The target is a nucleotidyltransferase domain-containing protein from Actinomycetota.

Target sequence: MRRIKSSGSAKIISLDTKALREELEKMAGQLADQRDEVKAVYLIGSLARGDHTGFSDADILIILRDSDLNPIERIRTYIPYFDLPVGVDLLVYCDDEFNEILAQGNPMVEKMIRERQQLA

Starting binder sequence: NEEELEKLRRGYRDFLKSVMIYEMIKGGIPASEIDPEEIRKAVLKDPEFKKYYNEHREWFIEDMASIIEELKAEQ

Predicted complex (target, then binder):
Amino acid sequence: MRRIKSSGSAKIISLDTKALREELEKMAGQLADQRDEVKAVYLIGSLARGDHTGFSDADILIILRDSDLNPIERIRTYIPYFDLPVGVDLLVYCDDEFNEILAQGNPMVEKMIRERQQLA
Amino acid sequence: NEEELEKLRRGYRDFLKSVMIYEMIKGGIPASEIDPEEIRKAVLKDPEFKKYYNEHREWFIEDMASIIEELKAEQ
Repeated sequence: MRRIKSSGSAKIISLDTKALREELEKMAGQLADQRDEVKAVYLIGSLARGDHTGFSDADILIILRDSDLNPIERIRTYIPYFDLPVGVDLLVYCDDEFNEILAQGNPMVEKMIRERQQLA
Repeated sequence: NEEELEKLRRGYRDFLKSVMIYEMIKGGIPASEIDPEEIRKAVLKDPEFKKYYNEHREWFIEDMASIIEELKAEQ
């Protein structure tokens, strides 16, 4: 959750990581409660690493047990669960699909595995 | 009103960026190799995005370019 300071230099936005993390955990929990296909929800990227700035996006990884949706339909389906004052990057994979990309040695996926923090 | 329009634009921008990241991972390609026309074709398969594109074509063009530059800077 972004913290807006009321000083004379309006629009200075400092990122309150603890409050944002708590809000993300709440949203991820609601998603997992409402959607049985959701296996896990992770925070990734700069917020997970702790090297974020006040303008950093929230990078969210959703792992599904299975899905009949194509990747675009998945993003459409799940992005409304994350209504935040910061930008949201959403990645949605079925578990076997994600494991196949990891087995291929994709460096972006390897980085996600190392940095991910489970939200739900 | 203007606040509702900003929220609308931000939501579609988030969607668009998420699609681009997906395509980068799928293709194993850097942001500099993203083909904007292929991204456009992909998102226009979604009927809600197609409506948005037809109503706010200039926003789409600006946000497409902005996201690509953002992704290049992250690499």

All structures, and all gains, losses and ties in binding, are computed rather than measured.

## Trial 1

I21R replaces an isoleucine in the binder's first helix that lies against target D89 and L91. With this mutation, the binder likely ranks below the starting design, which remains the best design so far because only improvements are carried forward. Arginine keeps those contacts and forms salt bridges with target D59 and D89. Binder Y22 gains a hydrogen bond to target E97, while binder K7 loses its salt bridge to target D83. The new ion pairs may not repay the cost of partly burying a charge.

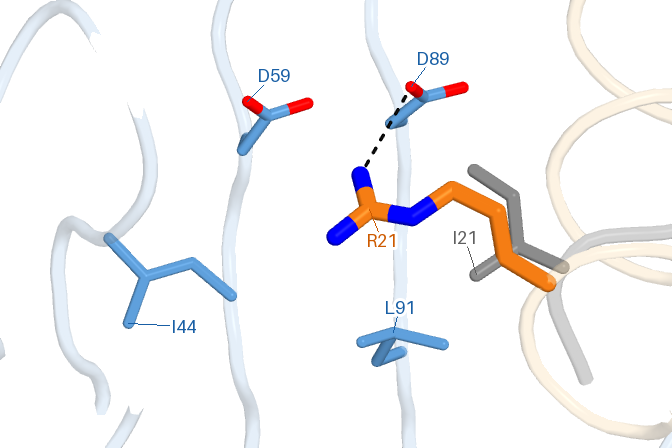
I21R near target D59, D89 and L91, with the old side chain in gray, the new one in orange and target residues in blue. Only one of the repeated predictions is pictured each time, with dashes for its possible hydrogen bonds; only those that persist from model to model count as bonds in the text.

## Trial 2

I25V shortens a first-helix residue that contacts target L91 and M108 and makes a backbone hydrogen bond to target N106. Carrying I25V, the binder is predicted to bind about as well as the best design so far. Valine keeps M108 and the hydrogen bond but trades L91 for target Y93 and M112, which may be an even exchange.

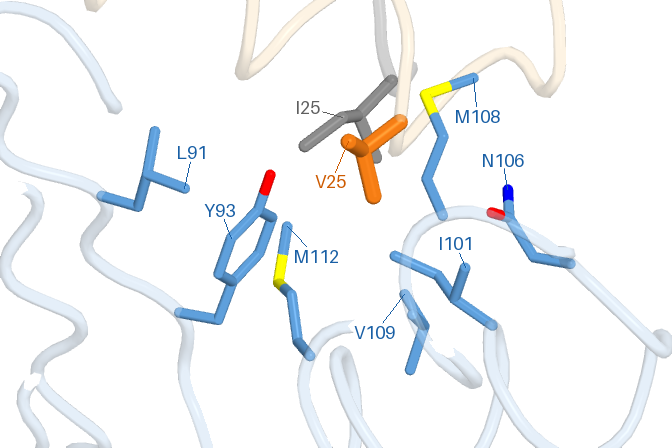
I25V with target L91, Y93, N106, M108 and M112.

## Trial 3

In R10K+K17D+I21M+E70L, the original binder R10 grazes target L84, K17 forms salt bridges with target D57 and D89, I21 contacts target D89 and L91, and E70 lies near the like-charged D57. The combination is predicted to reduce affinity sharply. No reliable binding arrangement emerges. Repulsion between the new aspartate and the target's aspartates is plausible, but no mutation is isolated.

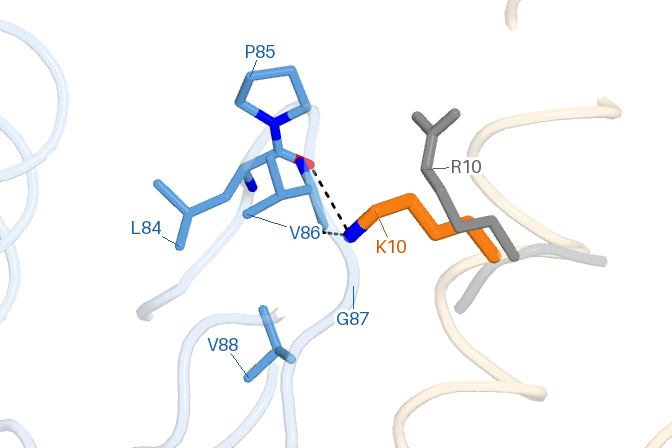
R10K beside target residues L84 to V88.

## Trial 4

E70K reverses the charge of the binder's fourth-helix glutamate near target D57. It yields a binder expected to grip the target less firmly than the best design so far. Lysine forms a salt bridge with D57, and binder R10 gains one with target D83. These apparently favorable contacts do not explain the decline.

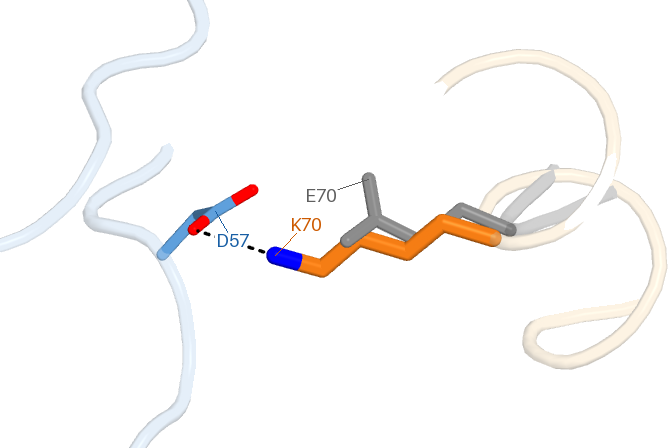
E70K with target D57.

## Trial 5

F49Q replaces a phenylalanine in the binder's third helix that only brushes target R76. The variant is dropped, as its predicted binding is weaker. Glutamine makes no consistent target contact, and binder I25 loses target L91, although binder Y22 gains a hydrogen bond to target E97. The phenylalanine may help support the binder's own fold.

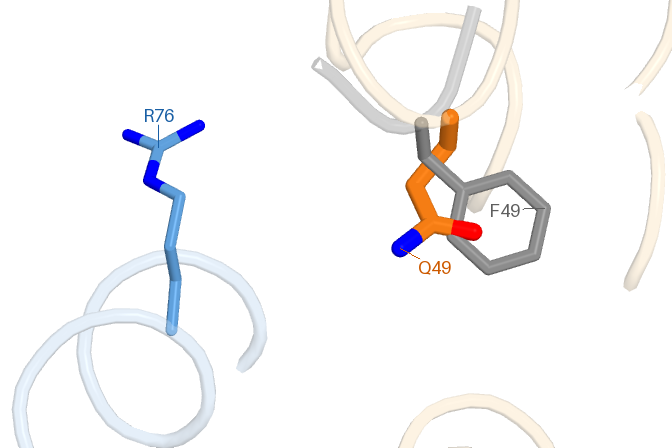
F49Q with target R76.

## Trial 6

R10K alone changes the first-helix arginine that grazes target L84. Given R10K, the variant is expected to surpass the best design so far by a wide margin, and it takes over that role. Lysine hydrogen bonds to the backbone of target L84 and V86 and rests against P85 and V86. Its compact ammonium group probably fits this loop's carbonyl oxygens better than arginine's broad guanidinium does.

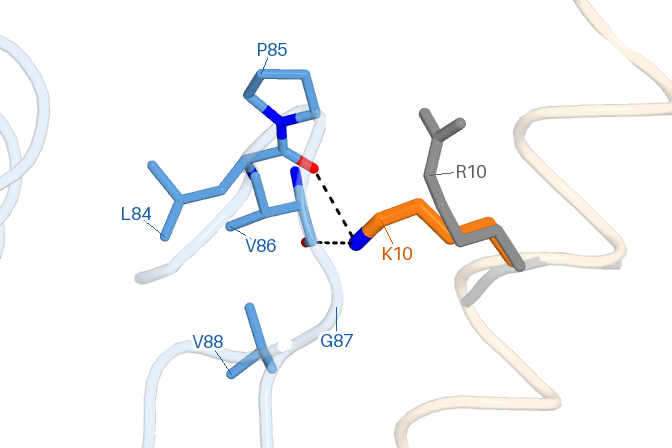
R10K at the target's L84, P85 and V86.

## Trial 7

I25V returns in the K10 background, where binder I25 contacts target L91, M108 and M112 and makes a backbone hydrogen bond to N106. With I25V, the binder likely ranks below the best design so far. Valine keeps the methionines and the hydrogen bond but loses L91. Unlike in trial 2, it gains no new nonpolar partner, which may explain the difference.

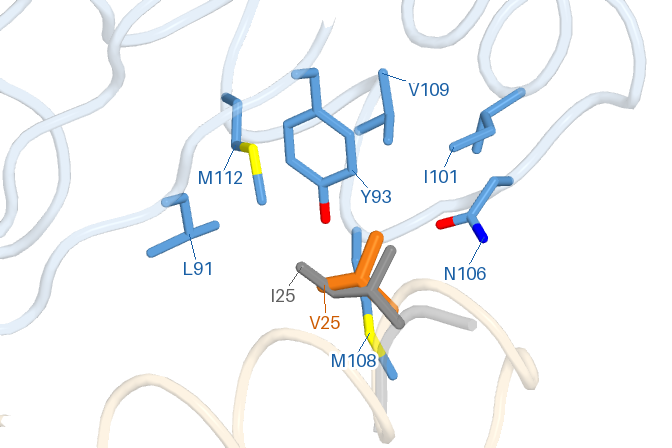
I25V among target L91, N106, M108 and M112.

## Trial 8

K17H+I21G+I29V+Q75N alters binder K17, paired with target D57 and D89; I21, against target D89 and L91; and loop residues I29 and Q75, both at the fringe of target M108. Carrying these mutations, the binder is predicted to bind much worse than the best design so far. Histidine hydrogen bonds to D57 and touches D89, but the salt bridges disappear. Glycine hardly reaches L91, and neither loop residue holds a contact. Lost charge pairing and nonpolar surface could both contribute.

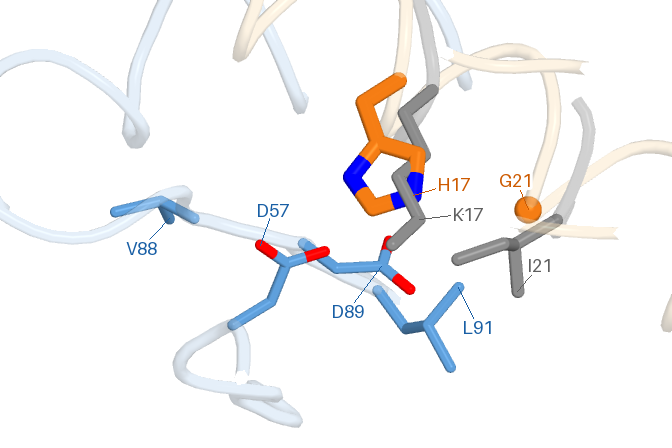
K17H+I21G with target D57, D89 and L91.

## Trial 9

I25V+D46F+E74D+Q75R changes binder I25, on the target's L91, M108 and M112 patch; D46, in a salt bridge with target R76; E74, near target D57; and Q75, skimming target M108. The set is predicted to reduce affinity relative to the best design so far. Valine again loses L91, phenylalanine gives up R76 for target I72 and E73, and binder D74 and R75 make no lasting contact. I25V alone is already unfavorable here, so the others' effects are unclear.

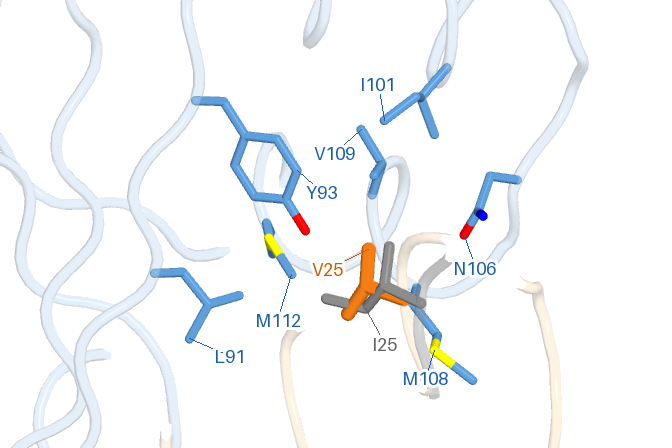
I25V near target L91, M108 and M112.

## Trial 10

A42L enlarges an alanine in the binder's second helix that lightly touches target I72. It yields a binder expected to grip about as firmly as the best design so far, and it is not retained. Leucine finds no stable target contact, suggesting a peripheral position.

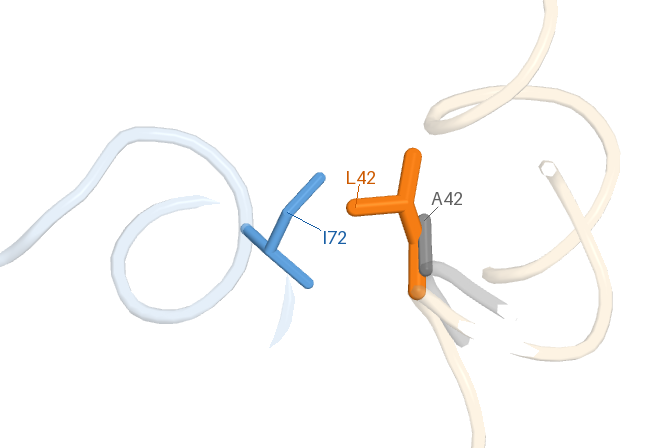
A42L with target I72.

## Trial 11

Y22T replaces a first-helix tyrosine that lies against target P71. The variant is dropped, with far weaker predicted binding. Threonine only skims target P71, I75 and L91, so in this background the missing ring may leave the surface poorly filled.

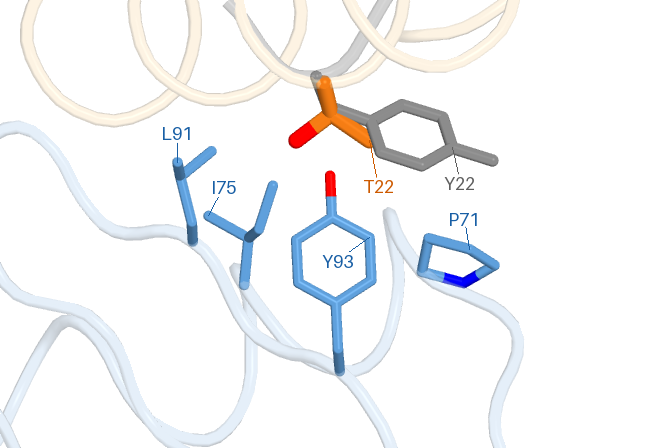
Y22T with target P71, I75, L91 and Y93.

## Trial 12

In S18T+I21L+E55D+I68L, the original binder S18 contacts target I75 and L90 and hydrogen bonds to the L90 backbone. Binder I21 contacts target D89 and L91, while E55 and I68 have no regular partner. Given these mutations, the variant is expected to fall far short of the best design so far. Its position on the target cannot be modelled reliably. Altered branching at 18 or 21 might disturb a close fit, but the cause is unresolved.

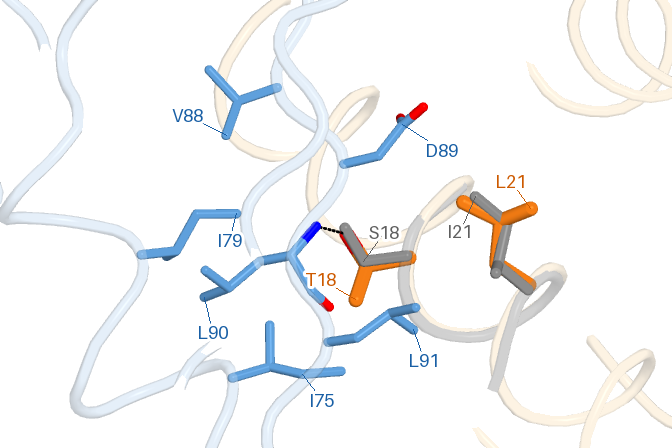
S18T+I21L with target I75, D89, L90 and L91.

## Trial 13

K17V+P47A+E70A+E74I replaces binder K17, paired with target D57 and D89; P47, which has no consistent contact; and E70 and E74, both near D57. With this set, the binder likely ranks far below the best design so far. No dependable complex is predicted. Valine cannot form the lysine's salt bridges, a plausible cause that is not tested separately.

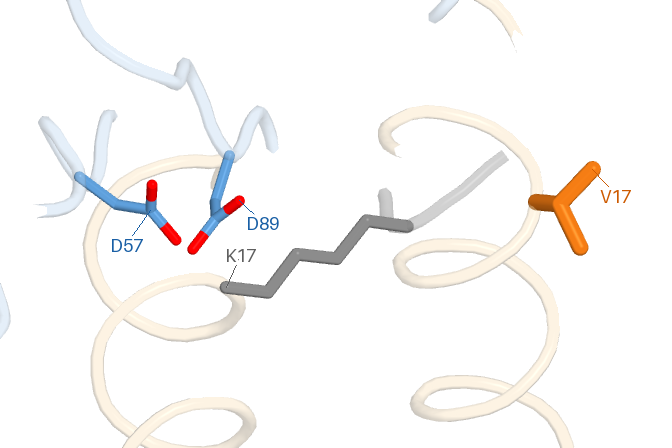
K17V with target D57 and D89, with the variant laid onto the earlier design's pose.

## Trial 14

Y22T+G28N+A42L+I61Y changes binder Y22, against target P71; A42, at the edge of target I72; and G28 and I61, which lack regular contacts. Carrying these mutations, the binder is predicted to bind better and becomes the best design so far. Threonine brushes target I75, L90, L91 and Y93, and the loop asparagine brushes target N106, P107 and M108. Binder L42 grazes I72, while Y61 holds no target contact. Since Y22T alone is strongly unfavorable and A42L neutral, G28N, I61Y or an interplay among the mutations may compensate. These light contacts do not settle which.

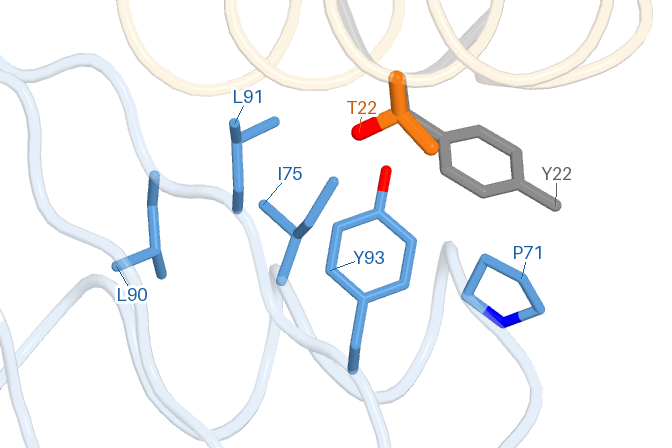
Y22T with target P71, I75, L90, L91 and Y93.

## Trial 15

I25M+N28S+D46Q+E48M alters binder I25 and N28, beside target N106 and M108, and binder D46 and E48, which engage target R76. The combination is predicted to reduce affinity greatly relative to the best design so far. The binder shifts on the target. Methionine 25 contacts target L91, Y93, M108 and M112 but loses the backbone hydrogen bond to N106, which binder S28 only grazes. Binder Q46 touches target I72 and hydrogen bonds to R76, while M48 disengages. Losing the charge pairing at R76 may contribute.

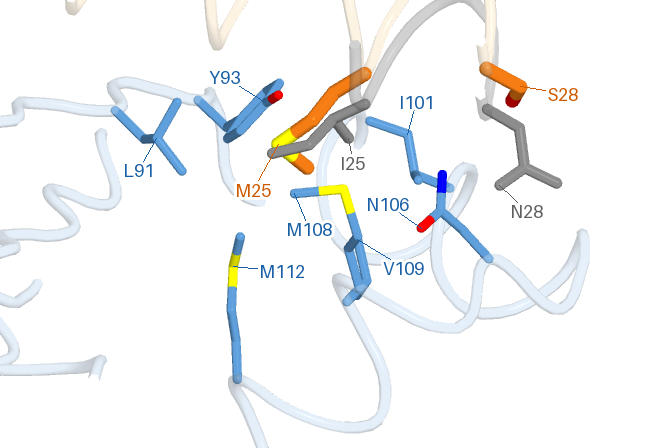
I25M+N28S with target L91, Y93, N106, M108 and M112.

## Trial 16

K10R+D14T+F15Y+T22Y changes four first-helix residues. K10 holds the target's L84 to V86 loop, D14 contacts target G87 and V88, F15 lies on target I72, I75 and R76, and T22 lightly touches the area around target L91. The set yields a binder expected to grip far less firmly than the best design so far. Arginine pairs with target D83 and keeps the L84 hydrogen bond but loses P85 and V86. Binder T14 and Y15 both reach target I79, Y22 meets target P71 and Y93, and binder I25 loses target M112. Trial 6 makes K10R a likely contributor.

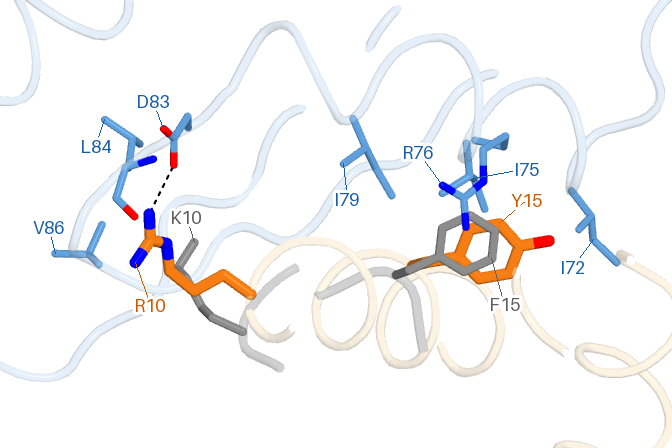
F15Y+K10R with target I72, I75, R76, I79, D83, L84 and V86.

## Trial 17

E2K reverses a charge near the binder's N terminus, where glutamate has no regular target contact. The variant shows neither gain nor loss in predicted binding and is not retained. Lysine also finds no partner, probably because the position is outside the interface.

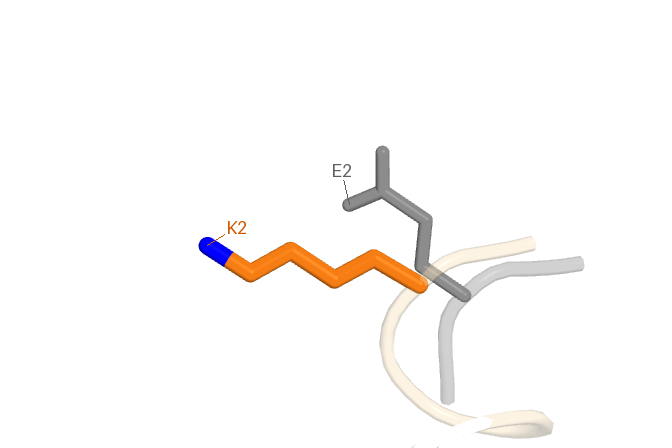
E2K, with no target residue close enough to be drawn.

## Final design and target preferences

The best design overall comes from trial 14 and carries R10K+Y22T+G28N+A42L+I61Y. It is predicted to bind far better than the starting design, with a confidently modelled interface.

Final binder sequence: NEEELEKLRKGYRDFLKSVMITEMIKGNIPASEIDPEEIRKLVLKDPEFKKYYNEHREWFYEDMASIIEELKAEQ

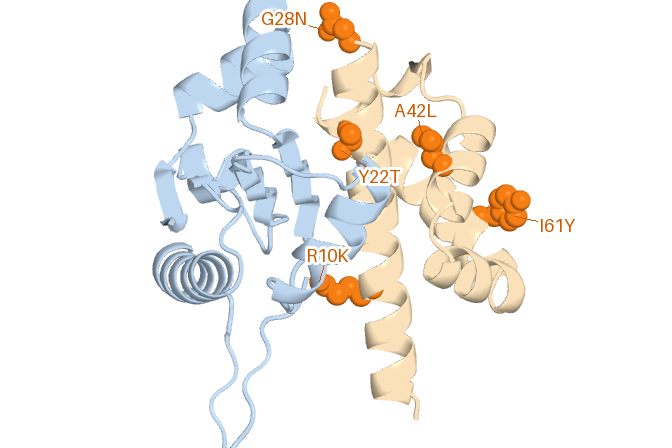
The final complex, with the target in pale blue, the binder in pale orange and side chains that differ from the start as orange spheres.

The predictions favor a first helix that lies along the target's L84 to L91 segment. The clearest preference is lysine over arginine at binder position 10, facing the backbone of target L84 and V86. Isoleucine is favored over arginine at 21, and in the K10 background over valine at 25, both covering target L91.

Other contacts persist, although their individual value is untested. Binder D14 and S18 hydrogen bond to the backbone of target V88 and L90, and nonpolar F15 and V19 cover target I72. Positive K7 pairs with target D83, positive K17 with target D57 and D89, and negative D46 with target R76. Every variant replacing K17 or D46 is predicted to bind worse, always alongside other mutations.

The predictions argue against replacing F49 with glutamine or introducing Y22T without its accompanying mutations. They also caution against judging a mutation by added salt bridges, since I21R and E70K both gain them and still lose predicted affinity.